The target is a protein containing a VRR-NUC domain, a fold associated with nucleases. The site is made up of an N-terminal helix and a stretch of strands and loops that mixes basic side chains with nonpolar patches.

Target sequence: MTAEAKIQNDIRVAVSQHGCTIIRTNSGRVKTTDGRIFIAGPPPGWPDLTGFRHRDGKLILIEVKTPTGRLRHDQEQFKAFIESKPVLYGVARSVEDALKIIEGD

Starting nanobody (VHH): QVQLQESGGGLVQAGGSLRLSCAASGRSISDFVVAWFRQTPGKEREFVAAIDMNGWNTLYADSVKGRLTISRGNAKNTVSLQMNVLKPDDTAVYYCAAVDIDDSTEFQYWGQGTQVTVSS

Residues are numbered sequentially along each chain, not by an antibody scheme. All structures and effects described here are predicted by computation, not measured. Each round makes one replacement in the working design, the best binder so far, and is judged against it.

## Round 1: V33I

V33I enlarges a CDR1 valine that rests on the target's Val30 and Phe38. The replacement is predicted to weaken binding. Ile33 keeps both partners and reaches Ala40, but binder Thr105 loses target Arg29. The extra bulk may disturb an already snug fit.

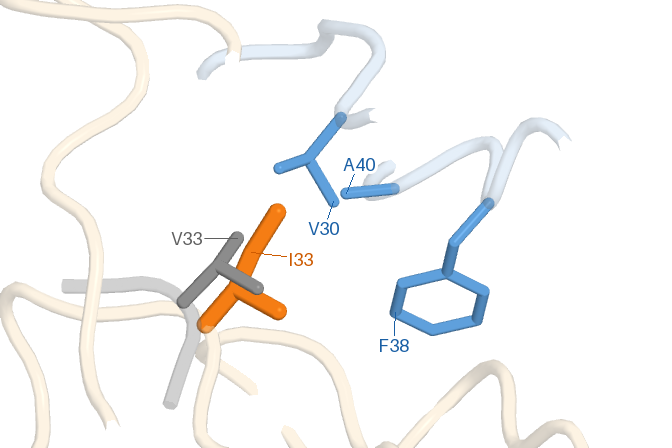
V33I beside Val30, Phe38 and Ala40, with the old side chain in gray, the new one in orange and target residues in blue. Only one of the repeated predictions is pictured each time, with dashes for its possible hydrogen bonds; some don't hold up in repeat predictions, and the text doesn't count them.

## Round 2: F107I

Phe107 in CDR3, which lies against target Val30, becomes isoleucine. This variant underperforms in silico. The model cannot place it with confidence, so any explanation is tentative, but a smaller, branched side chain may be a poor substitute for the ring.

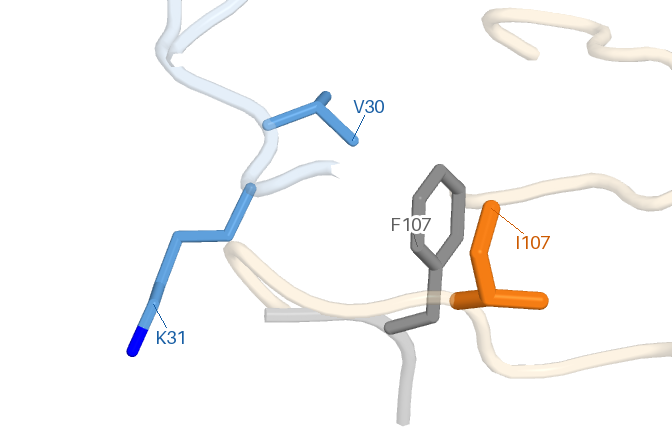
F107I with target Val30 and Lys31.

## Round 3: D102V

Asp102 in CDR3 forms a salt bridge with target Arg24 and hydrogen bonds with Gln8 and Asn26, while sitting near the acidic Glu4 and Asp48. D102V is predicted to stabilize the complex and enters the working design. Val102 trades the polar bonds for packing against Ala5 and Asn26. Relief of charge repulsion probably outweighs the lost bonds.

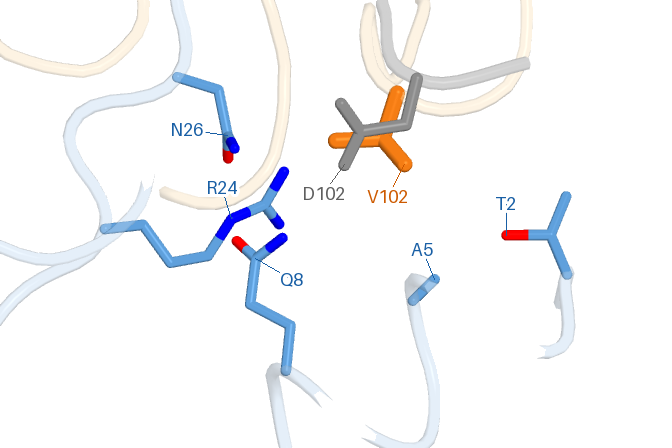
D102V among target Ala5, Gln8, Arg24 and Asn26.

## Round 4: D52N

D52N neutralizes a CDR2 aspartate that contacts target Phe38 and Ala40 and hydrogen-bonds to the Gly41 backbone. By the model, the variant is far less likely to bind. No reliable pose emerges. Since the two residues are similar in size, the carboxylate's charge or hydrogen-bonding pattern seems to matter.

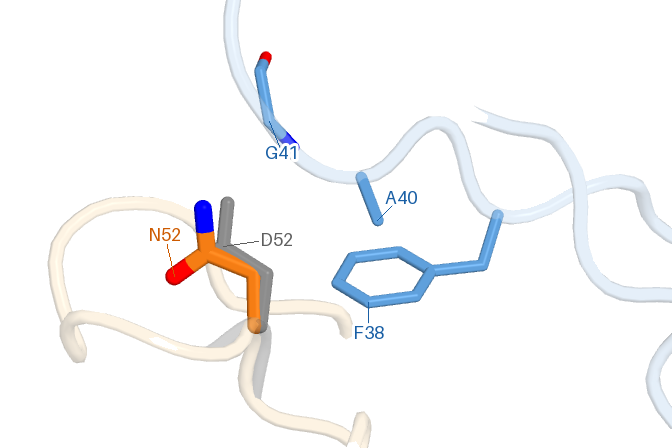
D52N laid onto the earlier pose, with target Phe38, Ala40 and Gly41.

## Round 5: M53E

Met53 in CDR2 leans on target Ala40, and M53E puts an acid in its place. The replacement is predicted to strengthen binding and is carried forward. Glu53 forms a salt bridge with target Arg24, plausibly supplying the charge partner removed in round 3. Nearby, binder Trp56 gains contact with target Thr25.

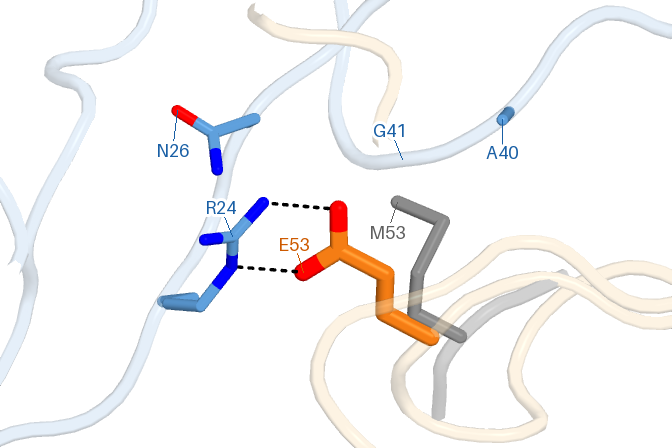
M53E near target Arg24, Asn26, Ala40 and Gly41.

## Round 6: D103T

In the working design, CDR3 Asp103 touches target Met1 and Thr2, hydrogen-bonding to both the backbone and side chain of the latter. D103T is predicted to be strongly deleterious. Thr103 still touches Thr2 but makes neither bond, and binder Asp31 loses its salt bridge to target Arg12. The aspartate likely anchors CDR3 at the start of the target's helix.

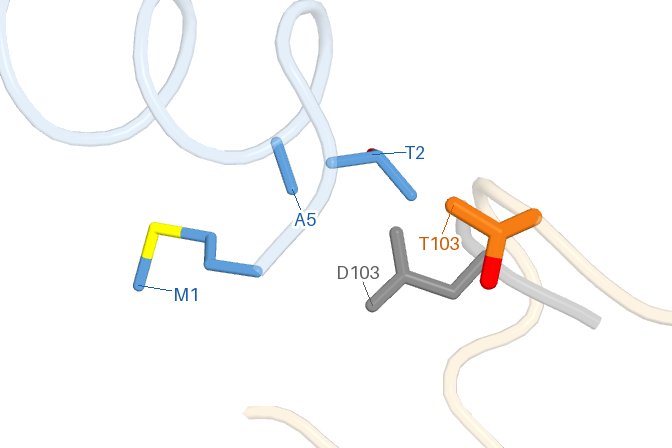
D103T with target Met1, Thr2 and Ala5.

## Round 7: V102E

V102E puts an acid at the CDR3 position where valine now contacts target Glu4, Ala5 and Asn26. The complex is predicted to be greatly destabilized. Glu102 retains the Asn26 contact but brings negative charge back beside Glu4 and Asp48. Both acids tried here trail valine, which supports repulsion as the cause.

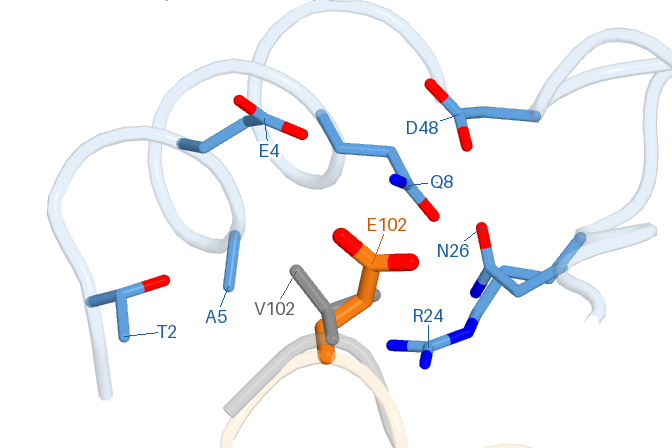
V102E near target Glu4, Ala5, Asn26 and Asp48.

## Round 8: V99I

Val99 in CDR3 sits against target Val30, and V99I lengthens it by one carbon. The variant underperforms by a wide margin in silico. Ile99 still meets Val30, but binder Val33 no longer does, which suggests crowding. Framework contacts also rearrange, and a new salt bridge from binder Asp62 to target Arg36 does not appear to compensate.

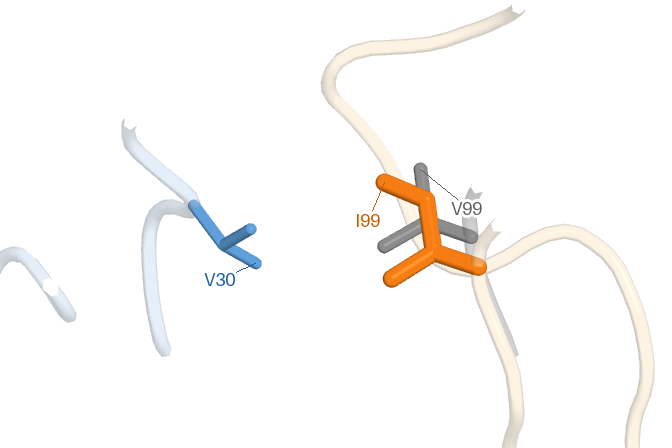
V99I beside target Val30.

## Round 9: D31S

Asp31 in CDR1 forms a salt bridge with target Arg12, lies against Arg24 and hydrogen-bonds to it through its own backbone. With D31S, binding is predicted to weaken. Ser31 preserves the backbone bond but cannot pair with Arg12, so the missing charge is the likely cost.

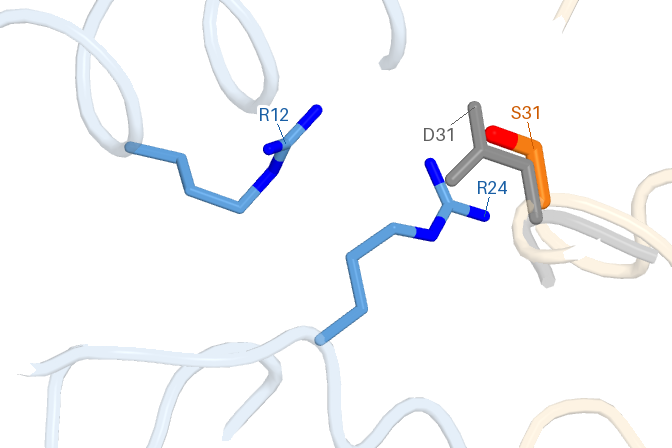
D31S with target Arg12 and Arg24.

## Round 10: A50I

A50I adds bulk to the CDR2 alanine that touches target Phe38. The model rates this variant much less likely to bind. Ile50 still contacts Phe38, while binder Phe37 loses target Thr32 and binder Asp103 loses Met1. These modest changes do not fully explain the drop, though there may be little room beside the ring.

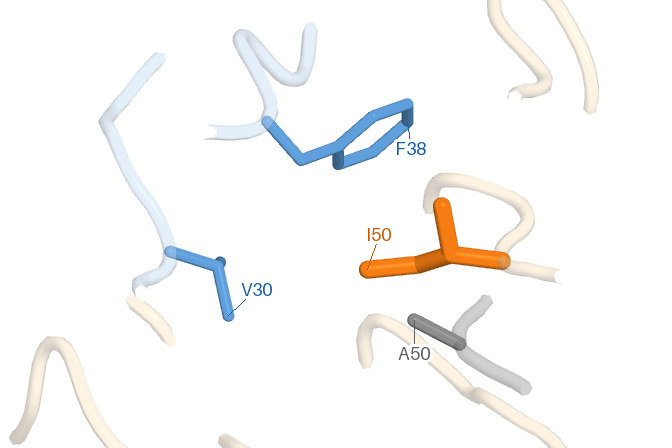
A50I beside target Val30 and Phe38.

## Round 11: D31N

D31N swaps the aspartate facing target Arg12 and Arg24 for its neutral amide. The replacement is predicted to be highly deleterious. Asn31 remains against Arg24 but has neither the salt bridge nor the backbone hydrogen bond. Loss of that bond may be why it fares worse than serine.

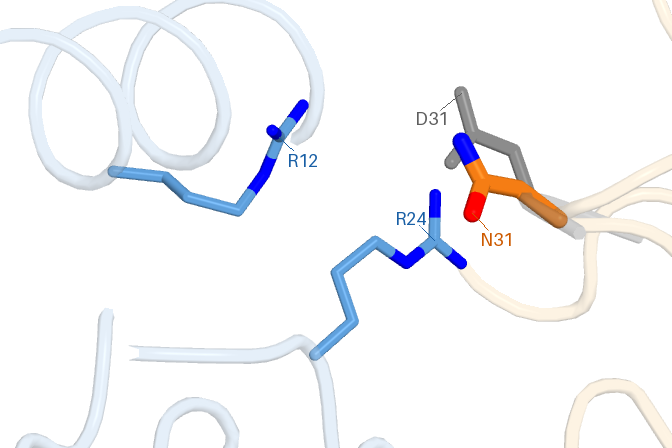
D31N with target Arg12 and Arg24.

## Round 12: D31Y

D31Y places a large aromatic residue at the same CDR1 position, next to target Arg12 and Arg24. Binding is predicted to weaken sharply. The pose is too uncertain for contacts to be read. Serine, asparagine and tyrosine all fall short of aspartate, consistent with a need for negative charge here.

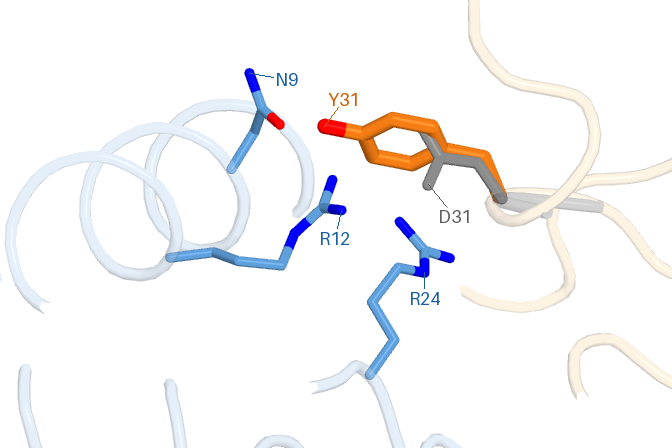
D31Y laid onto the earlier pose, with target Asn9, Arg12 and Arg24.

## Round 13: F107P

F107P exchanges the CDR3 ring resting on target Val30 for proline. This is predicted to destabilize the complex severely. Pro107 only grazes Gly35, and binder Phe37, Phe47 and Trp110 lose contacts with target Thr32, Arg36 and Thr33, respectively. As with isoleucine, loss of the aromatic surface probably hurts, and proline may also distort the loop.

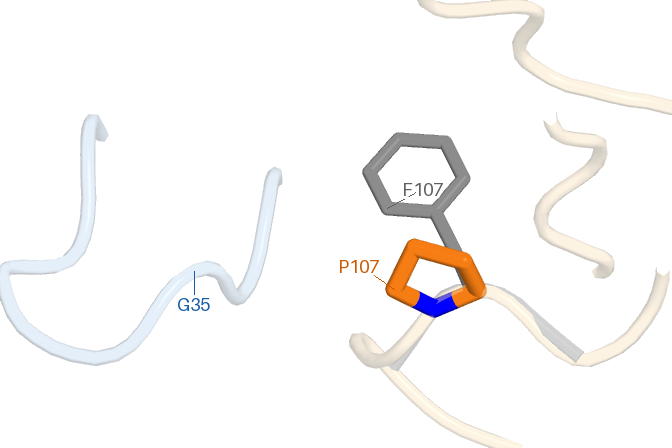
F107P near target Gly35, with the old binder laid onto the new pose.

## Round 14: T105E

Thr105 in CDR3 shares a backbone-to-backbone hydrogen bond with target Lys31. The T105E variant outperforms the working design in silico and succeeds it. Glu105 keeps that bond and packs along target Arg29, while neighboring binder Glu106 gains a salt bridge to Lys31. A longer, acidic side chain seems to suit this basic strand, although Glu105 forms no salt bridge itself.

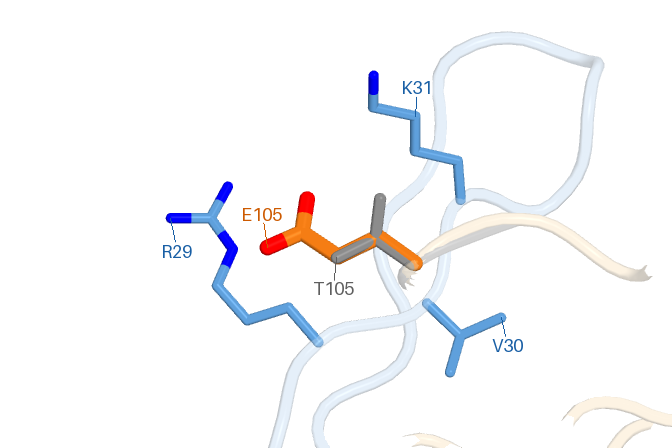
T105E along target Arg29, Val30 and Lys31.

## Round 15: R27W

Arg27 in CDR1 touches target Met1 and lies near the similarly charged Arg24. R27W is predicted to be neutral, and arginine stays. Trp27 finds no lasting contact with the target. Lost packing may offset reduced repulsion, or the position may simply contribute little.

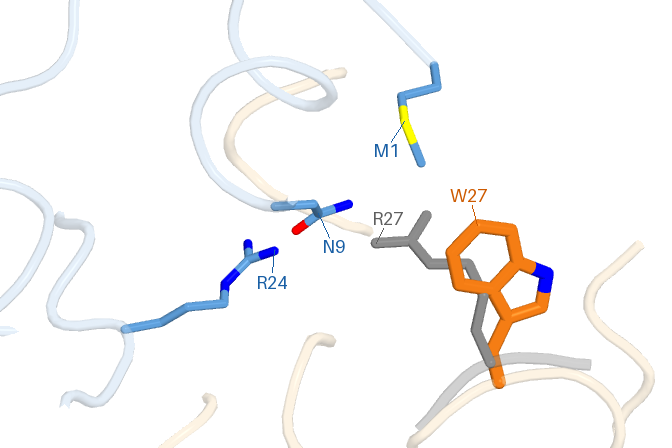
R27W with target Met1, Asn9 and Arg24.

## Round 16: I51V

I51V trims a CDR2 isoleucine that only brushes target Phe38. Predicted binding is essentially unchanged, so the working design keeps isoleucine. Val51 makes the same marginal contact, suggesting that this side chain adds little to the interface.

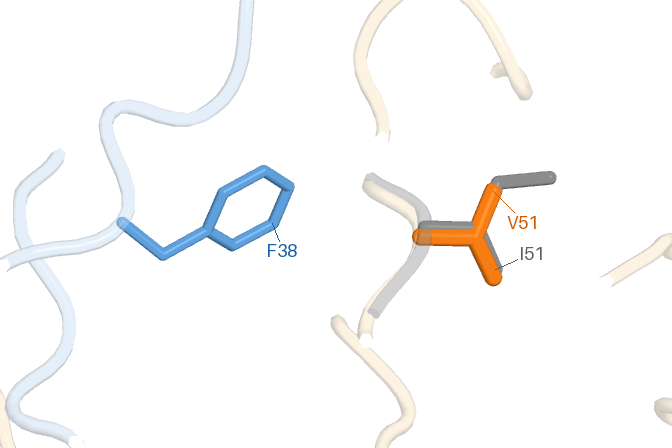
I51V near target Phe38.

## Round 17: L59Y

Leu59 in CDR2 packs against target Phe38, and L59Y makes it larger and aromatic. The variant is far less likely to bind, by the model. The pose shifts, with Tyr59 contacting Arg29 and Val30 and hydrogen-bonding to the Val30 backbone. Binder Asp52 and Asn57 both lose Phe38, so the tyrosine appears to gain its contacts at the expense of the packing around that ring.

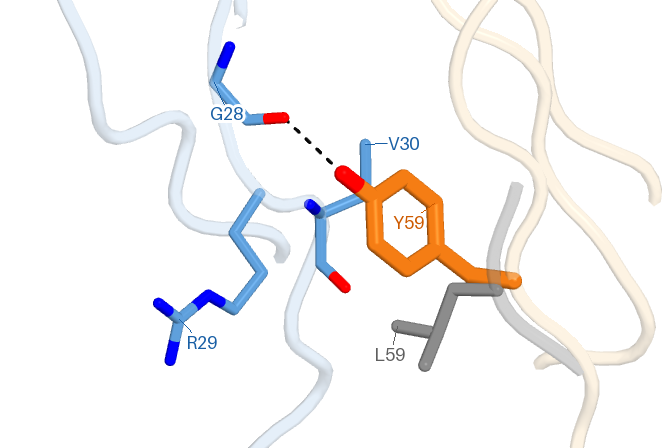
L59Y with target Gly28, Arg29 and Val30, the old binder laid onto the new pose.

## The resulting design

The best design overall carries M53E + D102V + T105E. It far outperforms the starting nanobody in silico, and its interface is predicted with confidence.

Final sequence: QVQLQESGGGLVQAGGSLRLSCAASGRSISDFVVAWFRQTPGKEREFVAAIDENGWNTLYADSVKGRLTISRGNAKNTVSLQMNVLKPDDTAVYYCAAVDIVDSEEFQYWGQGTQVTVSS

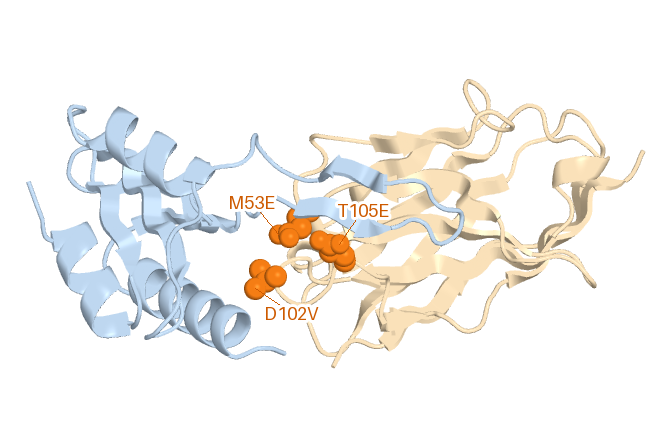
The final complex, with the target in pale blue, the binder in pale orange and the side chains that differ from the start as orange spheres.

The predictions favor acidic binder residues opposite the target's basic ones. Asp31 pairs with target Arg12, Glu53 and Asp100 with Arg24, and Glu106 with Lys31, while Glu105 lies along Arg29. Aspartate is also preferred at binder positions 52 and 103, where it hydrogen-bonds to the target backbone at Gly41 and Thr2. Position 102 is the exception: it faces target Glu4 and Asp48 and does better with a small nonpolar residue such as valine.

Around target Val30 and Phe38, the model favors the existing close fit, with valine at binder positions 33 and 99, alanine at 50, leucine at 59 and the phenylalanine ring at 107. Positions 27 and 51 each tolerate the replacement tried. The changes to avoid, by these predictions, are enlarging residues 33, 50, 59 or 99, removing the ring at 107, neutralizing the aspartates at 31, 52 or 103, and placing an acid at 102.